Designing a minibinder against 30S ribosomal protein S23

The helical surface of 30S ribosomal protein S23 poses a problem of mixed chemistry. Aliphatic and aromatic side chains lie among acids, bases and amides, so a binder that covers the nonpolar groups must also accommodate polar neighbours that would otherwise be surrounded by water. The binder examined here has 67 residues and meets this surface with two helices. All structures and effects on binding described here are computed rather than measured.

Target sequence: MHIYSFEKLETWQKARMFRKDIYHLTRKFPKEEIFGLTSQLKRSASSIGDCLAEGSARVTPKDKAHFITIAYSSAIETINHIIGAYDLDYISEEEYVAYRLKLDELTNKLNALRKSILKN

Starting binder sequence: NDKDKEKKEKRQEIRELLDIIAELRFRQLAAADDDDDDDESDFADAIANAIVDILKEIILALKKSLQ

The two are predicted to dock like this:
């Protein structure tokens, strides 16, 4: 089986696992959120890995870095949704802390990846 | 009671530390966009990463004390 270059990126592997974690976390959200916070959280979390995959297909370091910045923005949007889920009592404080730490790890890896790409 | 108040204060401190970490990450990204890549940017990143590592250790210690 062929493995694309983005599949080897540790940052993408972390984003893949994070997407899975978010899908599991949102299962307990109220059904009224199916097209609200649940959908928004799944979308922003998925976008992190999606942008990494798209960026890997770009040719220039500057284009690649642009997609890393979009992935970073998606991670920030996900933080906003996690804060919202916590404020609405959909997730426990333990879950809130754990997911904020997961997102910090992702943003740190995205920053490092972007810097590495721009340095060549 | 006093135990409940202490736990509430520790949880609030954890949330505040998470907010500081997020701000440091945002500043790292903004700095990389504004200037040419140089040794000063790498040094600033190293300092920010070290501060975040310390803040995470404090968070973990606070979480452990809540058990």
């Amino acid at each position: 089986m062929h493995i694309y270059s983005f599949e080897k990126l540790e940052t993408w592997q972390k984003a893949r696992m994070f997407r899975k974690d978010i899908y599991h976390l949102t299962r307990k959200f109220p059904k009224e959120e199916i097209f609200g916070l649940t959908s928004q959280l799944k979308r922003s979390a998925s976008s992190i890995g999606d942008c990494l995959a798209e960026g890997s297909a770009r040719v220039t370091p500057k284009d690649k870095a642009h997609f890393i910045t979009i992935a970073y923005s998606s991670a920030i949007e996900t933080i906003n949704h996690i804060i919202g889920a916590y404020d609405l009592d959909y997730i426990s404080e333990e879950e809130y802390v754990a997911y904020r730490l997961k997102l910090d790890e992702l943003t740190n890896k995205l920053n490092a990846l972007r810097k590495s790409i721009l340095k060549n | 009671n006093d135990k409940d108040k202490e736990k509430k204060e520790k949880r609030q401190e954890i949330r505040e530390l998470l907010d500081i970490i997020a701000e440091l990450r945002f500043r790292q990204l903004a700095a990389a966009d504004d200037d040419d890549d140089d040794d000063e940017s790498d040094f600033a990143d190293a300092i920010a990463n070290a501060i975040v590592d310390i803040l995470k250790e404090i968070i973990l210690a606070l979480k452990k004390s809540l058990q």

In the starting model, the binder's first helix runs from target Glu93 at one end of the site to target Tyr72 and Arg114 at the other. Its second helix reaches from target Lys115 and Lys119 back to target Val97. Each mutant is made from the best design so far and compared with it, and its replacements are kept only if predicted binding improves.

The first mutant combines Gln12 to Arg and Leu18 to Ala in the binder's first helix with Ser41 to Asp in its second. Gln12 has no stable contact, Leu18 lies against target Tyr96, Val97, Arg100 and Leu101, and Ser41 shares a backbone hydrogen bond with target Lys115. These replacements are expected to lower affinity. No reliable complex emerges. Losing the leucine's nonpolar bulk is a plausible cause, although the effects cannot be separated.

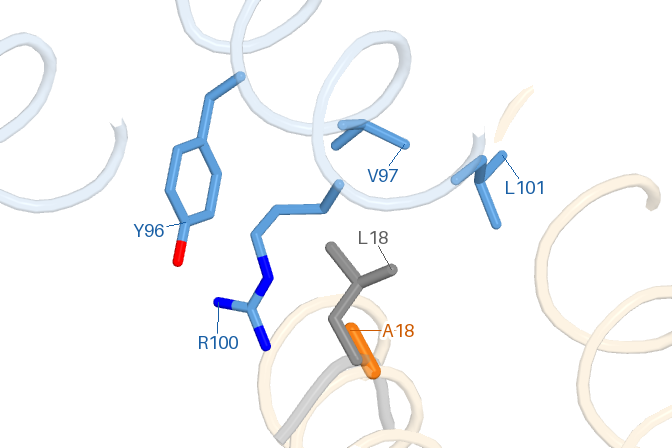
Leu18 to Ala is overlaid on the earlier pose, with the old side chain gray, the new one orange, and target Tyr96, Val97, Arg100 and Leu101 blue. The close-ups each come from a single predicted structure, whose polar contacts are dashed; some don't hold up in repeat predictions, and the text doesn't count them.

Another mutant joins Ile14 to Tyr and Ala32 to Glu in the first helix with Ile59 to Tyr in the second. Ile14 rests on target Val97, Ala32 grazes target Arg114, and Ile59 brushes target Val97 and Leu101. Where these replacements are made, predicted affinity slips. The binder cannot be placed with confidence. The tyrosines may crowd the surface around Val97, but no replacement can be blamed individually.

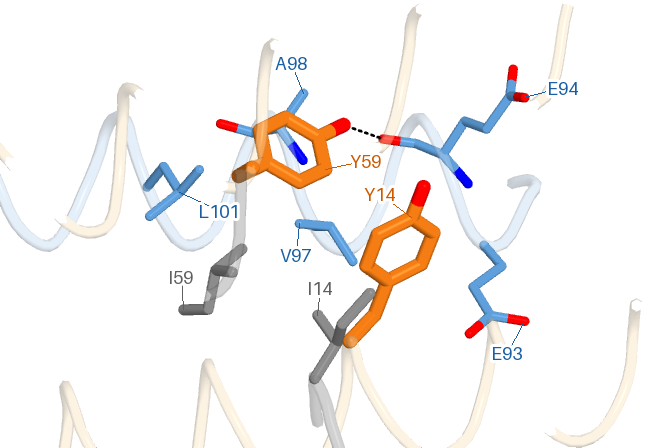
Ile59 to Tyr and Ile14 to Tyr appear with target Glu93, Glu94, Val97, Ala98 and Leu101.

Arg15 to Gln alters a first-helix residue that forms a salt bridge with target Glu93, hydrogen bonds to target Tyr86 and lies against both Tyr86 and Tyr96. Of the two designs, the better predicted binder is the starting one. The mutant's pose is uncertain. Glutamine is shorter and uncharged, so it probably cannot substitute for arginine in these interactions.

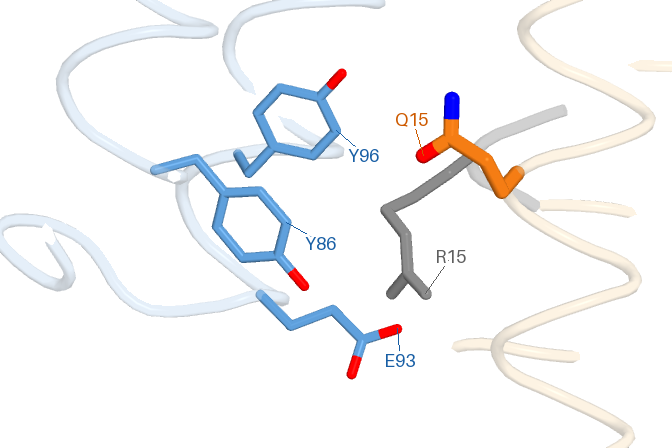
Arg15 to Gln is shown with target Tyr86, Glu93 and Tyr96.

Asp38 to Glu lengthens a second-helix acid that has no consistent target partner. According to the model, this probably does not alter affinity. The glutamate reaches target Lys119 and binder Leu29 meets target Asn111, while binder Arg25 loses its backbone hydrogen bond with target Tyr72. These small changes may offset one another.

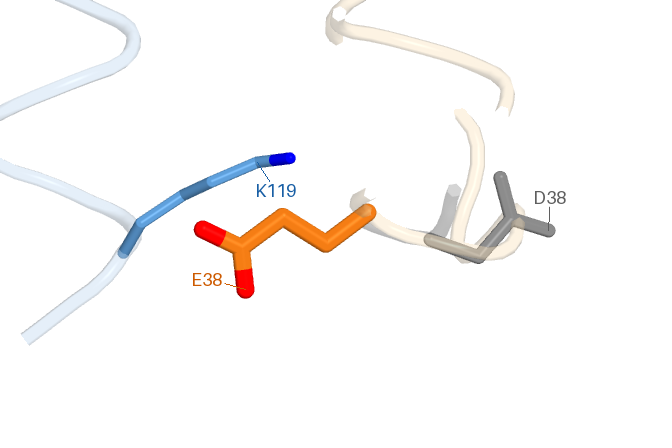
Asp38 to Glu is shown beside target Lys119.

Asp45 to Trp replaces a second-helix acid that forms a salt bridge with target Lys115. The calculations indicate that this is neutral toward complex formation. Tryptophan spreads over target Asn111, Ala112 and Lys115, while binder Arg25 and Ser41 lose their backbone hydrogen bonds with the target. The added packing may roughly repay the lost polar interactions.

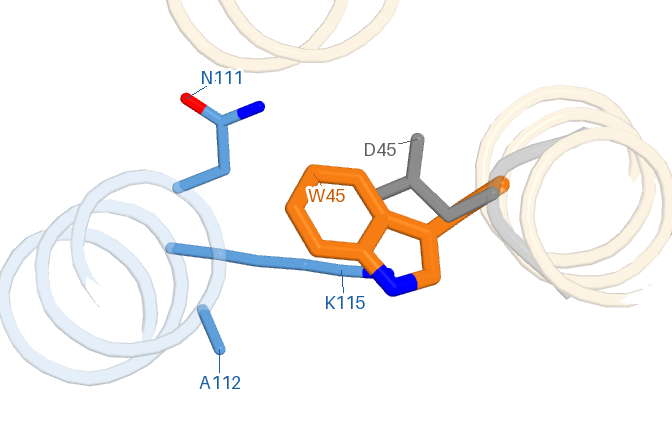
Asp45 to Trp appears with target Asn111, Ala112 and Lys115.

Ile14 to Val trims a first-helix side chain that rests on target Val97. Its predicted effect is to keep affinity unchanged. Valine still reaches Val97, which suggests that isoleucine's extra carbon contributes little.

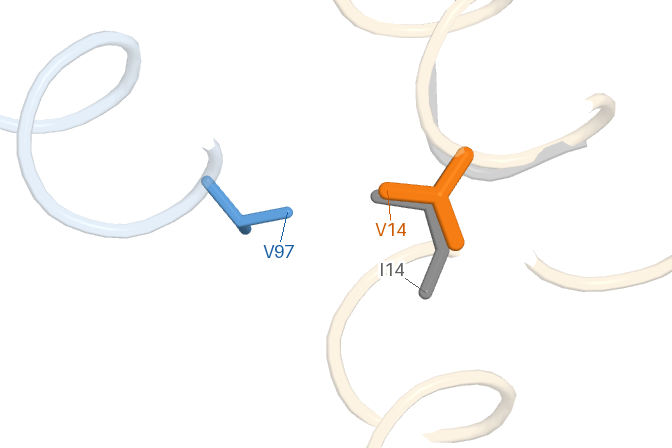
Ile14 to Val is drawn with target Val97.

The next mutant carries Arg25 to Leu in the first helix, with Ser41 to Gln and Asn49 to His in the second. Arg25 forms a salt bridge with target Asp104, a hydrogen bond with Asn108 and a backbone hydrogen bond with Tyr72. Binder Ser41 bonds to target Lys115, and binder Asn49 skims target Asn108. Together the replacements are expected to weaken binding. No dependable pose is found. Leucine cannot reproduce arginine's polar side-chain interactions, though the other replacements may also matter.

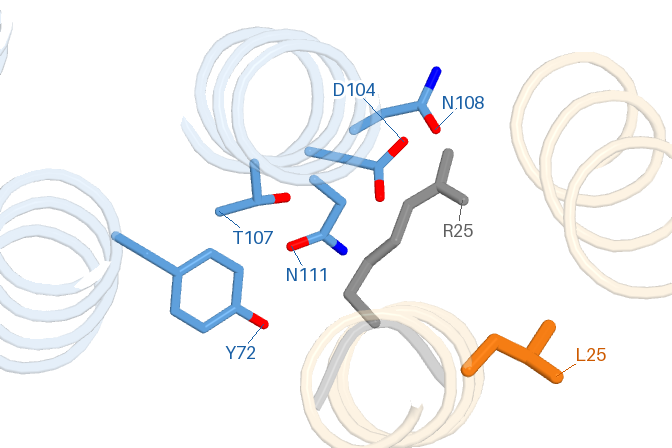
Arg25 to Leu is overlaid on the earlier pose, with target Tyr72, Asp104, Asn108 and Asn111.

Val52 to Ile enlarges a second-helix residue in marginal contact with target Asp104. With this replacement, modelled affinity is preserved. Isoleucine remains at the edge of Asp104, apparently adding little, and new contacts from binder Arg25 and Leu29 to target Asn111 bring no evident benefit.

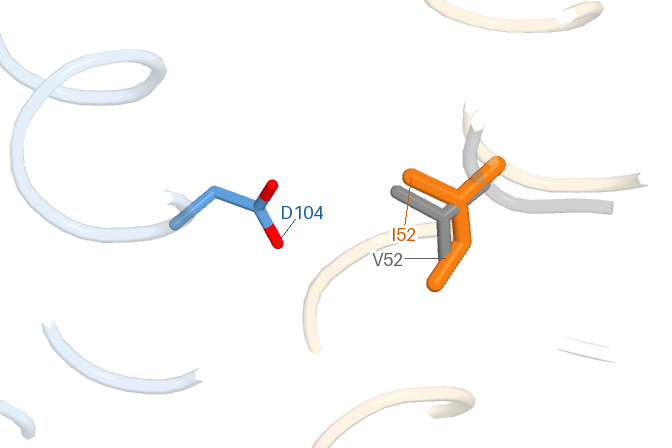
Val52 to Ile is shown near target Asp104.

Ala22 to Ser and Arg25 to Met in the first helix are combined with Ile59 to Tyr in the second. Ala22 grazes target Arg100, Arg25 bonds with target Tyr72, Asp104 and Asn108, and Ile59 lightly touches target Val97 and Leu101. Between this mutant and the starting design, the prediction favors the starting design. The mutant has no well-defined binding geometry. Loss of the arginine's charge and crowding by tyrosine are both possible explanations.

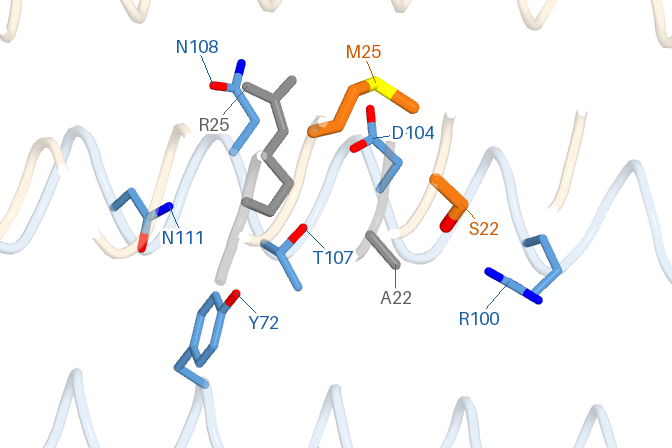
Arg25 to Met and Ala22 to Ser are overlaid on the earlier pose, with target Tyr72, Arg100, Asp104 and Asn108.

Leu18 to Gly removes the first-helix side chain that lies against target Tyr96, Val97, Arg100 and Leu101. Per the model, this probably lowers affinity. No trustworthy pose results, and here the loss belongs to position 18 alone. Glycine likely leaves the patch uncovered, and its flexibility may also destabilize the helix.

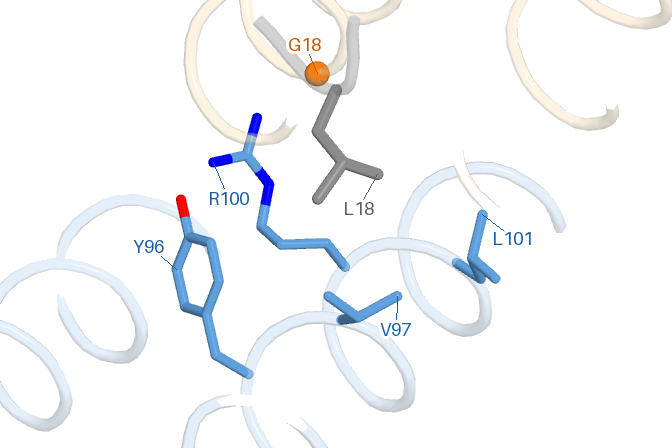
Leu18 to Gly appears with target Tyr96, Val97, Arg100 and Leu101.

Lys63 to Leu changes a residue late in the second helix that contacts target Val97. The calculations indicate that it favors complex formation, and this mutant becomes the best design so far. Leucine lies against target Glu93, Glu94 and Val97, and plausibly suits the valine and the glutamates' methylene groups better than a flexible lysine does. Binder Leu60 now meets target Leu101, and binder Gln67 hydrogen bonds to Glu94. In exchange, binder Ile14 leaves Val97, and binder Arg15 loses its polar bonds to target Tyr86 and Glu93.

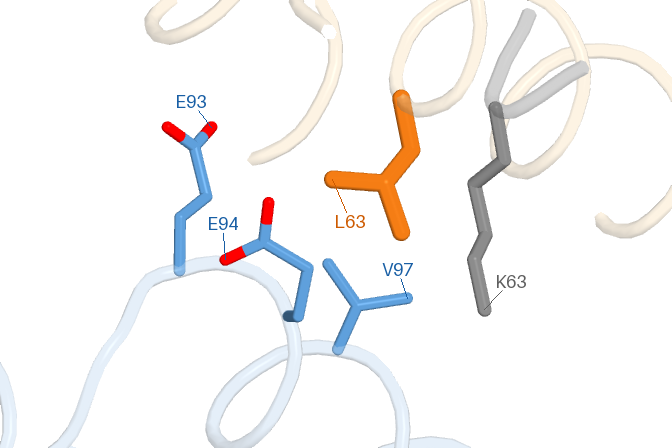
Lys63 to Leu is shown with target Glu93, Glu94 and Val97.

With Leu63 retained, Val52 to Phe puts a ring at the second-helix position that just reaches target Asp104. The computed consequence is a large fall in affinity. No convincing complex is obtained. Since isoleucine is tolerated here in the starting design, there is probably room for an extra carbon but not for a rigid ring.

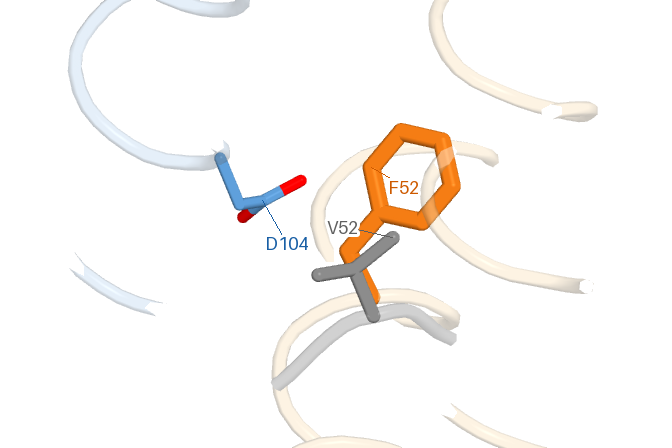
Val52 to Phe is drawn near target Asp104.

Ile21 to Lys introduces a positive charge where the first helix rests against target Asp104. This is expected to reduce affinity sharply. Although lysine could in principle pair with the aspartate, the model finds no reliable arrangement. The position may be too enclosed for a charged group, or may depend on isoleucine's nonpolar shape.

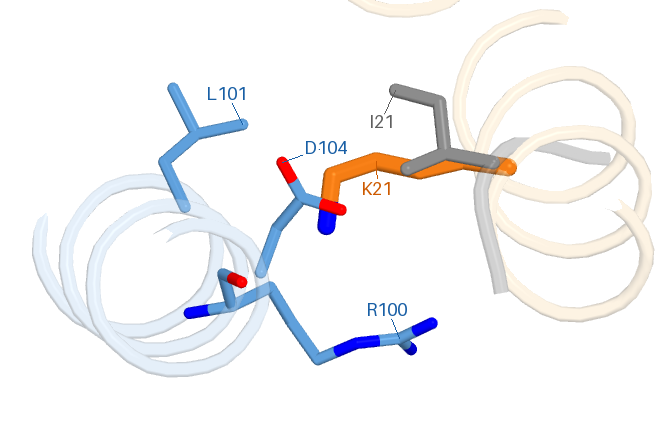
Ile21 to Lys is overlaid on the earlier pose, with target Arg100, Leu101 and Asp104.

Leu63 to Glu revisits the second-helix residue now touching target Glu93, Glu94 and Val97. When it is made, predicted affinity drops. The new glutamate still contacts Val97, but its negative charge sits close to both target acids, making repulsion the likely cause.

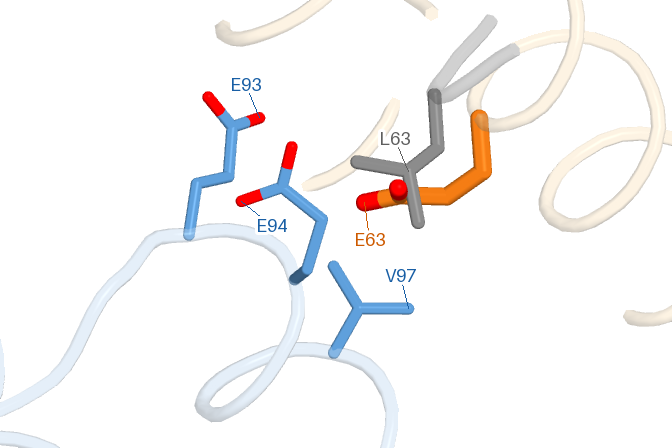
Leu63 to Glu appears with target Glu93, Glu94 and Val97.

Glu9 to Ala removes an acid, early in the first helix, that has no persistent target contact. The model suggests that affinity is probably unaffected. Alanine likewise makes no contact, which may explain the indifference, although binder Asp19 gains a salt bridge with target Arg100 and binder Arg25 a backbone hydrogen bond with target Asn111.

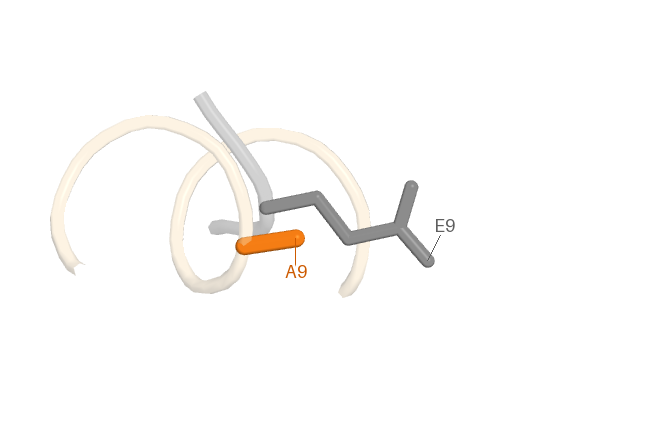
Glu9 to Ala is shown with no target residue near enough to draw.

Leu18 to Phe enlarges a first-helix residue that, in the best design so far, touches target Tyr96 and Arg100. The calculations indicate that this strongly favors complex formation, and Phe18 is carried forward with Leu63. The ring covers target Tyr96, Val97, Arg100 and Leu101. Binder Leu60 loses contact with Leu101, while binder Arg25 gives up packing against target Asp104 and gains a backbone hydrogen bond with Asn111. A broad nonpolar side chain probably fills this patch more completely, consistent with the losses for glycine and the alanine-containing mutant.

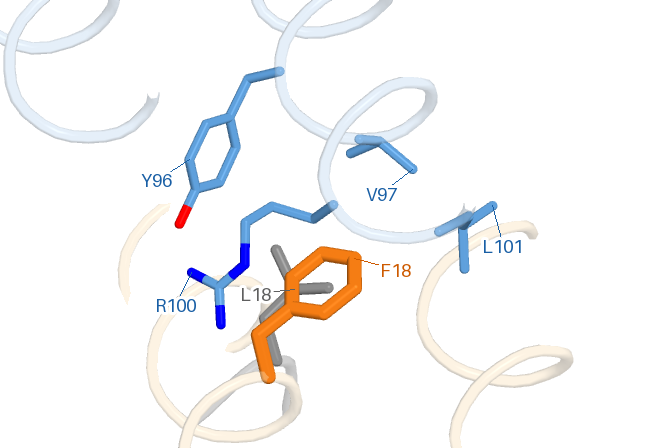
Leu18 to Phe is shown with target Tyr96, Val97, Arg100 and Leu101.

Leu66 to Lys changes a residue at the end of the second helix that leans on target Glu93. Of the mutant and the best design so far, the latter is predicted to bind better. Lysine makes no lasting contact, and binder Arg11 abandons its salt bridge with Glu93 for target Tyr86. Leucine's packing thus appears more useful than an opposite charge that fails to pair.

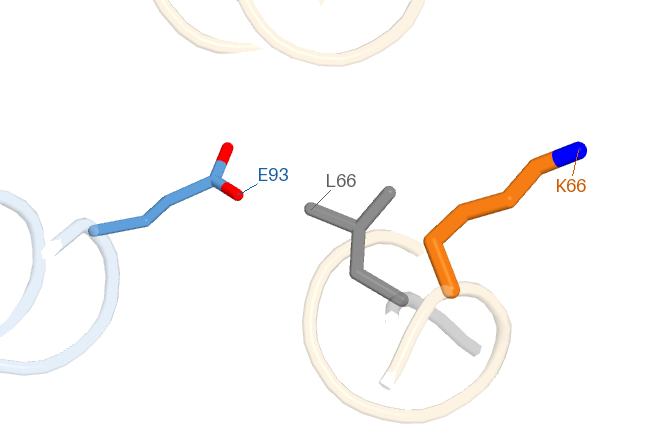
Leu66 to Lys is drawn with target Glu93.

Glu9 to Arg, Leu17 to Ala and Ala22 to Asp together alter first-helix residues that have no stable target contact in the best design so far. Their modelled effect is to raise affinity, and all three are kept. Asp22 forms a salt bridge with target Arg100, Arg9 and Ala17 remain without partners, and binder Arg15 loses a salt bridge with target Asp87. The new ion pair is a plausible contributor, but no mutant isolates it.

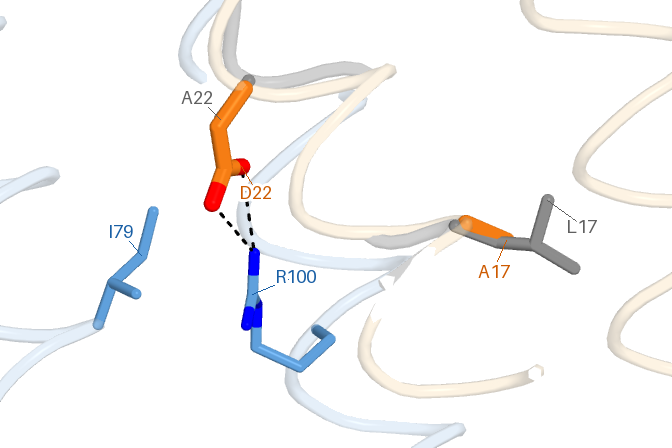
Ala22 to Asp and Leu17 to Ala appear with target Ile79 and Arg100.

The best design overall therefore carries Glu9 to Arg, Leu17 to Ala, Leu18 to Phe, Ala22 to Asp and Lys63 to Leu. It is predicted to bind far better than the starting design, and its interface is modelled with confidence.

Final binder sequence: NDKDKEKKRKRQEIREAFDIIDELRFRQLAAADDDDDDDESDFADAIANAIVDILKEIILALLKSLQ

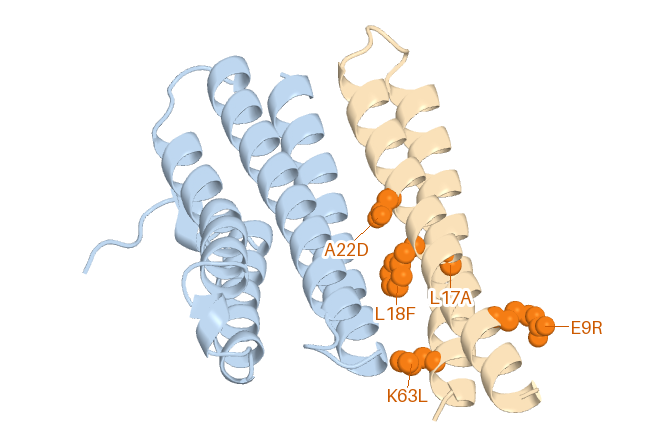
The whole final complex shows the target in pale blue and the binder in pale orange, with side chains that differ from the start as orange spheres.

The predictions favor a binder that covers the patch around target Tyr96, Val97 and Leu101 with fitted nonpolar side chains. The clearest preferences are phenylalanine at binder position 18 and leucine at 63, supported by binder Ile21, Ile59 and Leu66.

Around this patch, the favored design pairs opposite charges. Binder Arg11 meets target Glu93, binder Asp22 meets target Arg100, and binder Arg25 and Lys56 meet target Asp104, with Arg25 also bonding to target Asn108 and Asn111. Binder Asp33, Asp42 and Asp45 face the basic end formed by target Arg114, Lys115 and Lys119. Most of these pairs are not tested individually, and position 45 accepts tryptophan without predicted loss.

The predictions disfavor stripping the side chain from binder position 18, placing a bulky ring at 52 or an acid at 63, and exchanging Arg15 for glutamine in the starting design. Less certainly, they disfavor a nonpolar residue at 25. They also argue against trading the nonpolar residues at 21 and 66 for lysine, even though both sit beside target acids.